The starting design is an antibody Fv modelled against a zinc-finger-containing protein from Xenorhabdus, possibly a single domain of it. It sits on a mostly helical surface, with VH CDR3 covering a hydrophobic patch and charged side chains pairing up around the edge. All structures and binding outcomes here are computer predictions, not measurements.

Target: DIPMGSLADKKTRQARVSAHRYFDDVVRSRNLERTEAYQWLARQLDISFNTCHFGWFDTDMCKKAESICRRFK

Starting design: VH: EVQLVESGGGLVQPGGSLRLSCAASGLTFSRRNMSWVRQAPGKGLEWVSVFRPNKSSLNADSVKGRFTISRDNSKNTLYLQMNSLRAEDTAVYYCARENFAELTFVWGQGTTVTVSS VL: DIQMTQSPSSLSASVGDRVTITCRASQSISGFLNWYQQKPGKAPKLLIYAASKLQSGVPSRFSGSGSGTDFTLTISSLQPEDFAIYYCQEYDLKTGILTFGPGTKVDIK

Predicted complex (target, then binder):
Amino acid sequence: DIPMGSLADKKTRQARVSAHRYFDDVVRSRNLERTEAYQWLARQLDISFNTCHFGWFDTDMCKKAESICRRFK
Amino acid sequence: EVQLVESGGGLVQPGGSLRLSCAASGLTFSRRNMSWVRQAPGKGLEWVSVFRPNKSSLNADSVKGRFTISRDNSKNTLYLQMNSLRAEDTAVYYCARENFAELTFVWGQGTTVTVSS
Amino acid sequence: DIQMTQSPSSLSASVGDRVTITCRASQSISGFLNWYQQKPGKAPKLLIYAASKLQSGVPSRFSGSGSGTDFTLTISSLQPEDFAIYYCQEYDLKTGILTFGPGTKVDIK
């Protein structure tokens, strides 16, 4: 995995966890299959399905994803 | 590719009953909301009922207590049981299936219900 | 309860004209707004979803815009096959209820 230790890395990791939690809420509440859910999120974020991974999101993308997921819950 | 085919329409007298069917083909039938929408002659589209796999079904006020939506996952078929039919229930009835990933709906071709003496 | 209105209720236009149809929600919608085309005896056909996104297979002369309470469908250059009734439709993601506008009829002049 990638080295850790900066405050920016911690903020990004925390943002990813938070965004992923809201995403999981949408998956449960809408009874989505995992592939279906990521296809949906990718379309909402206007990114390709292949690049829709929380581990690759920066803080801004995480906030965008979280906001989207809150509206669809 | 999901396809929806409605059937069961016909001529029925006021106060009568009729059951509509919507046969679905394709993937993931059981996880998505499905709805009945009707269109009276010369009128616009009106939502009637929604089957929700994770929640209780909902009916429009105009049909509450008279219509019951249900689904048989083993037959990939949505039903609308219509009781105590009235002249104003005369319409083409469409079924529609939610596609959440694309935020769209798939529609059937419709089946005609005529309620008259 | 969200109510949808459409303007105009009908219009006459010539092939090649730019046509604009508006849809207004009684309150800011929390779901998604779709536009449908319907020809006599046929099921509604999806044109635009999520207010502005073009459905696959729909000609690029169709476009949608708007947010909140005000939405617009535009046909940039009307074609003979575009004479139909156009409906906007809101989808309530919480309830699953669909709400339709009353329709706009586009006739050939």

Each chain is numbered sequentially rather than by an antibody scheme. Binder residues are marked VH or VL, and unmarked residues belong to the target.

VH F100 lies against R30, L32, W40 and F72, while VH L103, VL F32 and VL L93 also touch F72. Salt bridges join VH R31 to E33, VH R32 to E36 and VH E102 to R43. This design is the current lead as we begin.

What happens with VH N54->H / VL L93->H? The asparagine grazes S29 and N31, while the leucine touches F72 and hydrogen-bonds to R30 through its backbone.

Prediction: The design ranks far worse, and the model cannot place it reliably. Histidine may be a poor substitute for leucine against F72, but either mutation could be responsible.

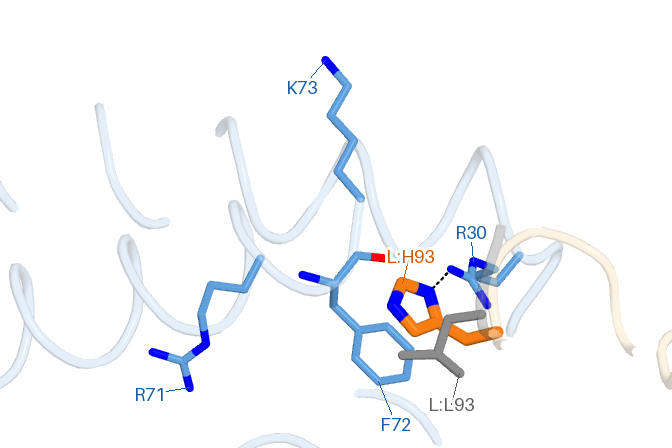
VL L93->H near target R30, R71, F72 and K73, with the old side chain gray, the new one orange and target residues blue. Dashes in these pictures mark polar contacts in a single prediction; some don't hold up in repeat predictions, and the text doesn't count them.

How does VH A101->K / VL S30->F fare? The alanine lightly brushes E36, Q39, W40 and R43, and the serine makes no lasting contact.

Prediction: Binding is predicted to be much weaker, with no dependable pose. Lysine could in principle pair with E36, but may be poorly accommodated beside W40 and R43.

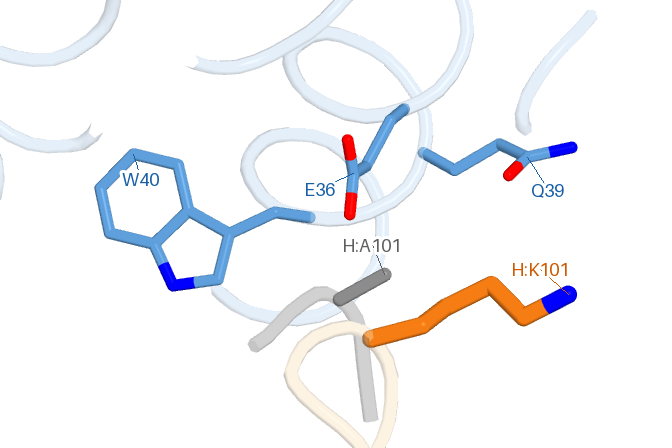
VH A101->K with target E36, Q39 and W40.

What about two aromatics, VH A101->W / VH L103->Y? They replace that same alanine and a leucine resting on F72.

Prediction: The design ranks far worse and finds no settled position. Two large rings may crowd the loop against the target.

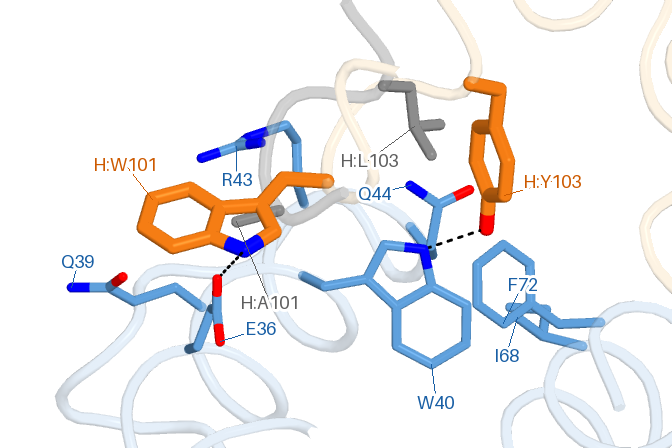
VH A101->W / VH L103->Y among target E36, W40, R43 and F72.

What does VH F100->R / VH E102->Y do? The phenylalanine fills the hydrophobic patch, and the glutamate pairs with R43.

Prediction: Predicted binding is sharply reduced, and no convincing complex forms. The likely cost is a charge on a nonpolar surface beside R30, together with a lost salt bridge.

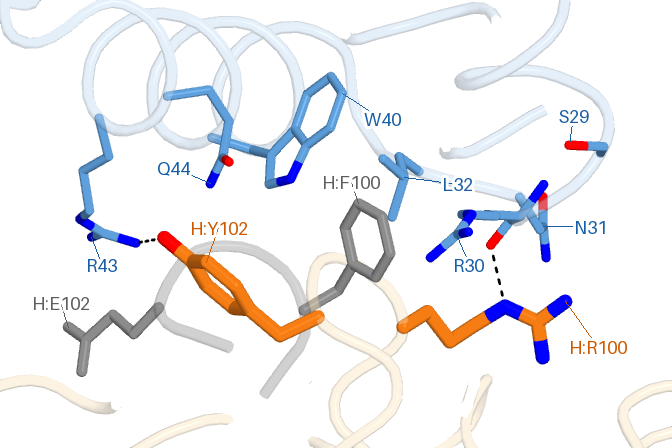
VH F100->R / VH E102->Y near target R30, L32, W40 and R43.

Consider VH A101->V / VH L103->D / VL F32->L. The alanine sits near W40, and the other two residues touch F72. How does the interface respond?

Prediction: The modelled interaction gets far weaker, leaving the pose uncertain. One neighbor of F72 becomes charged and another smaller, which may weaken the packing there.

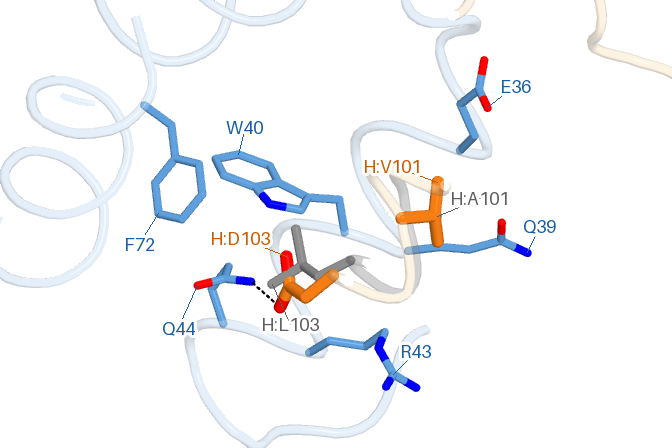
VH A101->V / VH L103->D beside target W40, R43 and F72.

What follows from VL L93->Q / VL K94->D? The leucine contacts F72 and R30, while the lysine only skims R30.

Prediction: The design ranks better and becomes the current lead. The pose shifts: VL Q93 still touches F72 and hydrogen-bonds to W40 and Q44, and VL D94 forms a salt bridge with R71. VH R31 moves from N31 and E33 to R30. Glutamine plausibly suits the polar border of the patch, and aspartate its basic neighbor, though their contributions cannot be separated.

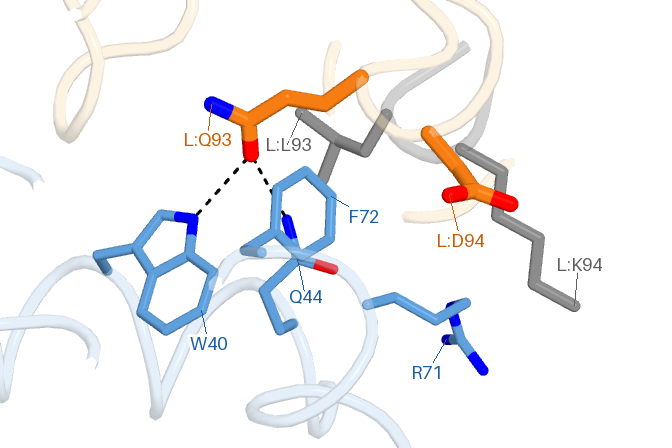
VL L93->Q / VL K94->D with target W40, Q44, R71 and F72, the earlier binder overlaid on the new pose.

How does VH F100->Y / VH L103->E / VL D94->E compare? The phenylalanine now also reaches V26, the leucine grazes R43 and Q44, and the aspartate pairs with R71.

Prediction: These mutations are predicted to impair binding severely, and the model finds no reliable pose. A tyrosine hydroxyl may be costly to bury in the patch, though either glutamate could contribute.

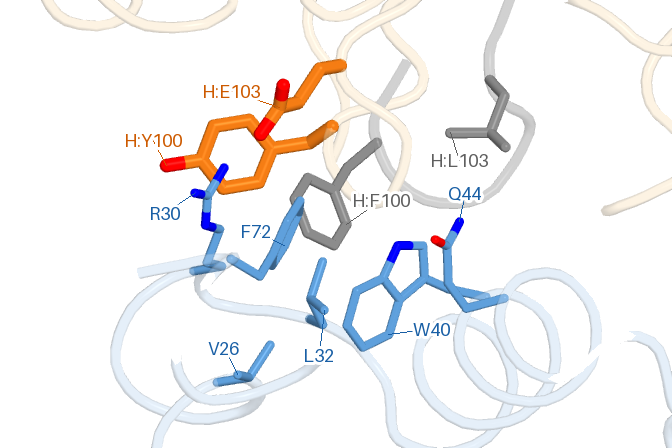
VH F100->Y / VH L103->E near target V26, L32, W40, Q44 and F72.

What is the effect of VH N54->D / VL S30->A? The asparagine hydrogen-bonds to the backbone of K73, and the serine has no regular partner.

Prediction: Predicted binding is essentially unchanged, so the current lead stays. VH D54 forms a salt bridge with R30, and VL A30 remains uninvolved. VH R31 picks up the K73 backbone bond but comes close to the positive charge of R30, possibly offsetting the gain.

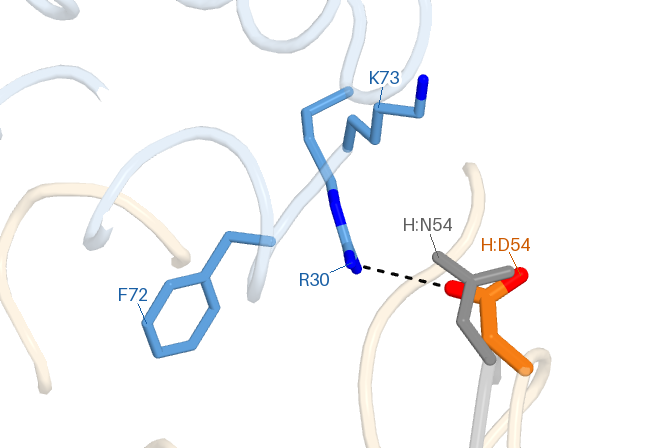
VH N54->D with target R30, F72 and K73.

Where does VH R32->Y / VH F100->A take the design? The arginine hydrogen-bonds to the R30 backbone, and the phenylalanine occupies the center of the patch.

Prediction: It ranks far worse. The binder adopts a different pose, with both new residues against D46 and VH A100 also touching I47. Removing two anchors probably leaves too little to hold the original site.

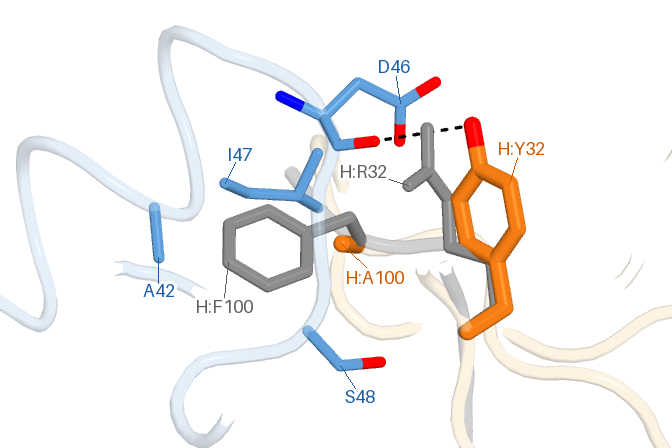
VH R32->Y / VH F100->A near target D46 and I47, the earlier binder overlaid on the new pose.

What should we expect of VL F32->Y / VL Q93->L? The phenylalanine now rests against R43 and Q44, and the glutamine bonds to W40 and Q44.

Prediction: The modelled interaction gets much weaker, with no trustworthy placement. Leucine cannot make the glutamine's side-chain hydrogen bonds, a likely cause, although the added hydroxyl may matter too.

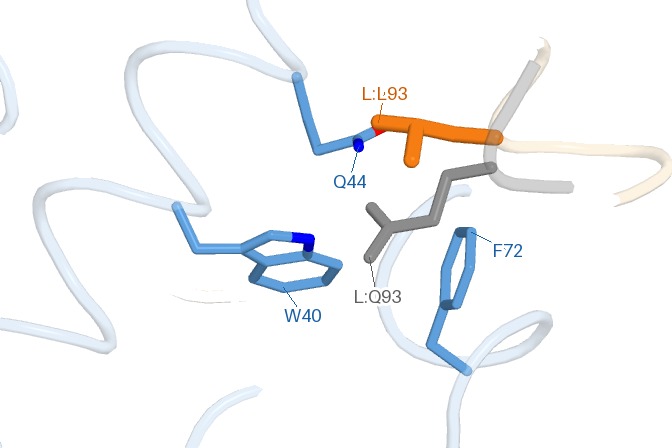
VL Q93->L with target W40, Q44 and F72, the variant overlaid on the earlier pose.

And VL Q93->D / VL D94->Y? These replace the glutamine beside W40, Q44 and F72 and the aspartate paired with R71.

Prediction: The design is predicted to bind far worse, and its pose is unresolved. Aspartate is shorter than glutamine and charged, so it may miss the hydrogen bonds and sit poorly against F72. The partner for R71's charge is also removed.

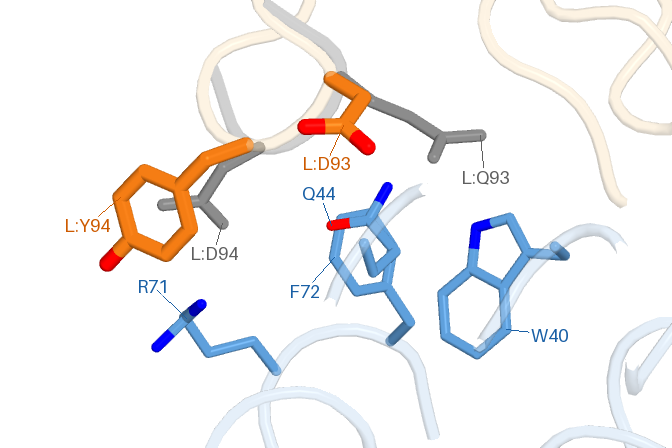
VL Q93->D / VL D94->Y with target W40, Q44, R71 and F72, the variant overlaid on the earlier pose.

What comes of VL S30->N / VL K53->R / VL D94->Y? The serine makes no steady contact, the lysine lies near the like-charged R43, and the aspartate pairs with R71.

Prediction: Predicted binding is improved, and this becomes the current lead. VL Y94 lies against R71, VL N30 has no partner, and VL R53 remains near R43. VH K55 gains a hydrogen bond to the R71 backbone, while VH R31 and VH E102 each lose a backbone bond. An aromatic ring can pack well against arginine, which may explain the gain. Its acceptance here also points to VL Q93->D as the previous design's problem.

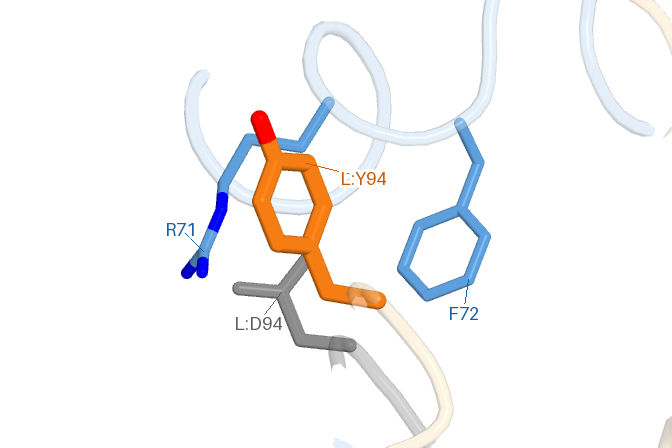
VL D94->Y with target R71 and F72.

How does VH R32->S / VL Q93->L rank? The arginine holds the R30 backbone, and the glutamine holds W40 and Q44.

Prediction: It ranks far worse. VH S32 loses touch with the target, and in a shifted pose VL L93 resumes its starting contacts with R30 and F72. VH E98 gains a salt bridge with R30, apparently too little to replace the lost hydrogen bonds.

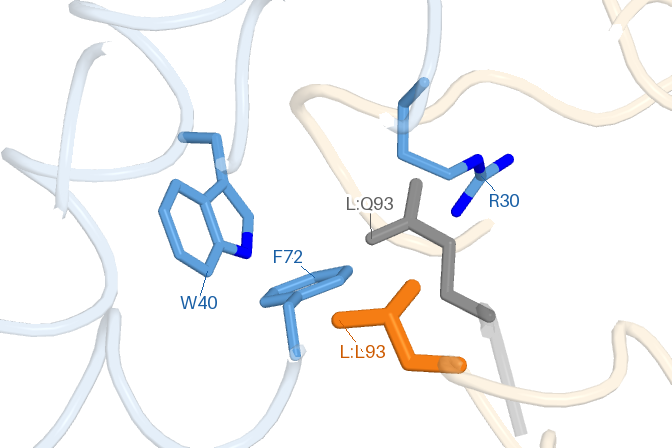
VL Q93->L with target R30, W40 and F72, the earlier binder overlaid on the new pose.

What changes with VH A101->I / VL R53->G? The alanine now sits against E36 and W40 and bonds to R43 through its backbone, while the arginine lies close to R43.

Prediction: Predicted binding is reduced. VH I101 keeps the same contacts, VL G53 makes none, and VL Y94 additionally touches F72. A like-charge pairing disappears, so the contacts do not explain the decline.

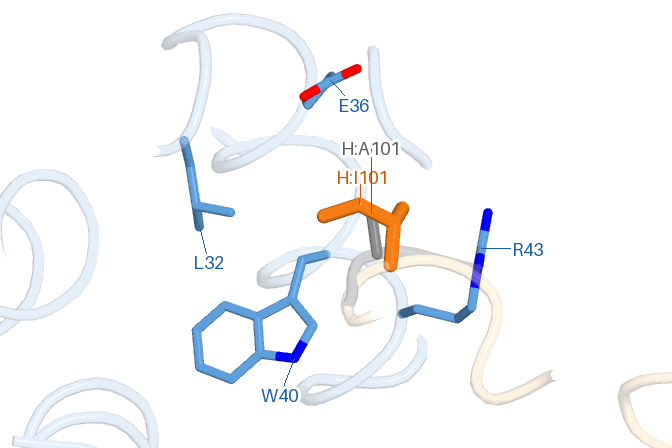
VH A101->I with target L32, E36, W40 and R43.

What does VH P53->T / VL G31->K bring? The proline only brushes R30, and the glycine has no consistent contact.

Prediction: The modelled interaction gets stronger, making this the current lead. VH T53 settles against R30, and VL K31 forms a salt bridge with D46. Both add contacts at the rim, and either or both may supply the gain.

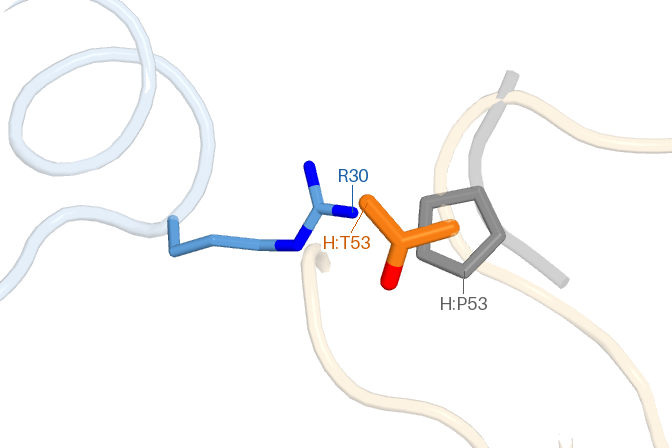
VH P53->T with target R30.

How does the design take VH F100->S / VH E102->V? The phenylalanine touches V26, R30, L32, W40 and F72, whereas the glutamate now just grazes R43.

Prediction: It is predicted to bind much worse and has no clear pose. Small, polar serine would leave the patch unfilled, probably the larger of the two losses.

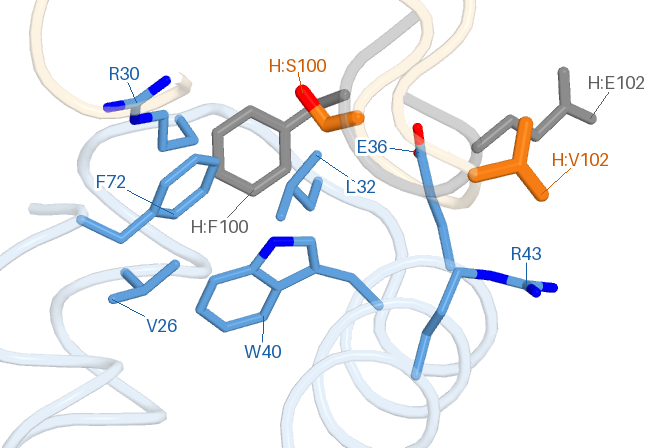
VH F100->S / VH E102->V near target V26, R30, L32, W40, R43 and F72.

What results from VH T104->K / VL R53->K / VL Q93->L? The threonine has no steady contact, the arginine neighbors R43, and the glutamine bonds to W40 and Q44.

Prediction: The design ranks far worse. The pose shifts, VL L93 meets V26 and W40, and neither lysine makes much contact. VH E98 pairs with R30, but VH R31 and VH R32 lose their backbone bonds to R28 and R30. Losing the glutamine again seems the likeliest cause.

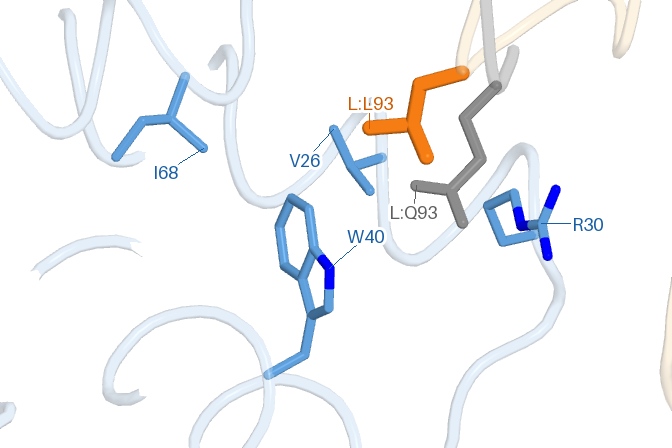
VL Q93->L with target V26, R30, W40 and I68, the earlier binder overlaid on the new pose.

The best design overall carries VH P53->T / VL S30->N / VL G31->K / VL K53->R / VL L93->Q / VL K94->Y. It ranks far better than the start, and its predicted interface is moderately confident.

Final design: VH: EVQLVESGGGLVQPGGSLRLSCAASGLTFSRRNMSWVRQAPGKGLEWVSVFRTNKSSLNADSVKGRFTISRDNSKNTLYLQMNSLRAEDTAVYYCARENFAELTFVWGQGTTVTVSS VL: DIQMTQSPSSLSASVGDRVTITCRASQSINKFLNWYQQKPGKAPKLLIYAASRLQSGVPSRFSGSGSGTDFTLTISSLQPEDFAIYYCQEYDQYTGILTFGPGTKVDIK

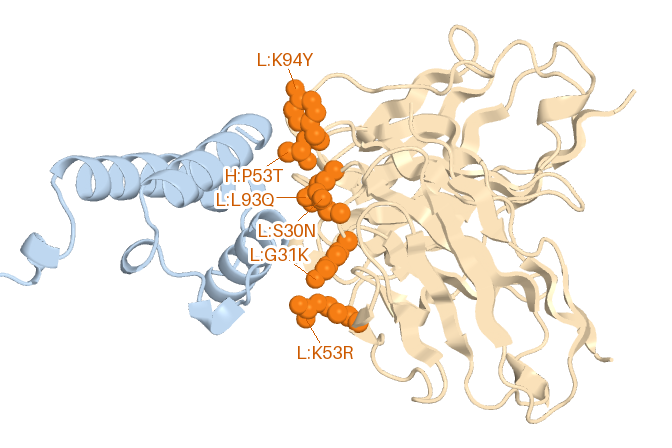
The final complex, with the target pale blue, the binder pale orange and side chains that differ from the start as orange spheres.

Against this target, the predictions favor phenylalanine at VH 100 to cover V26, R30, L32, W40 and F72, and glutamine at VL 93 to hydrogen-bond with W40 and Q44. Around them, they favor arginines at VH 31 and VH 32 for the R28 and R30 backbone and E36, alanine at VH 101 beside W40, and phenylalanine at VL 32 against R43 and Q44. At the rim, the preferred design places VL Y94 against R71, VH T53 against R30 and VL K31 opposite D46.

The predictions disfavor designs that replace VH F100, VH R32 or VL Q93, enlarge VH A101, or put an acid at VH 103. An extra salt bridge does not by itself ensure better predicted binding. Every mutation came with at least one other, so these preferences are inferences from combinations.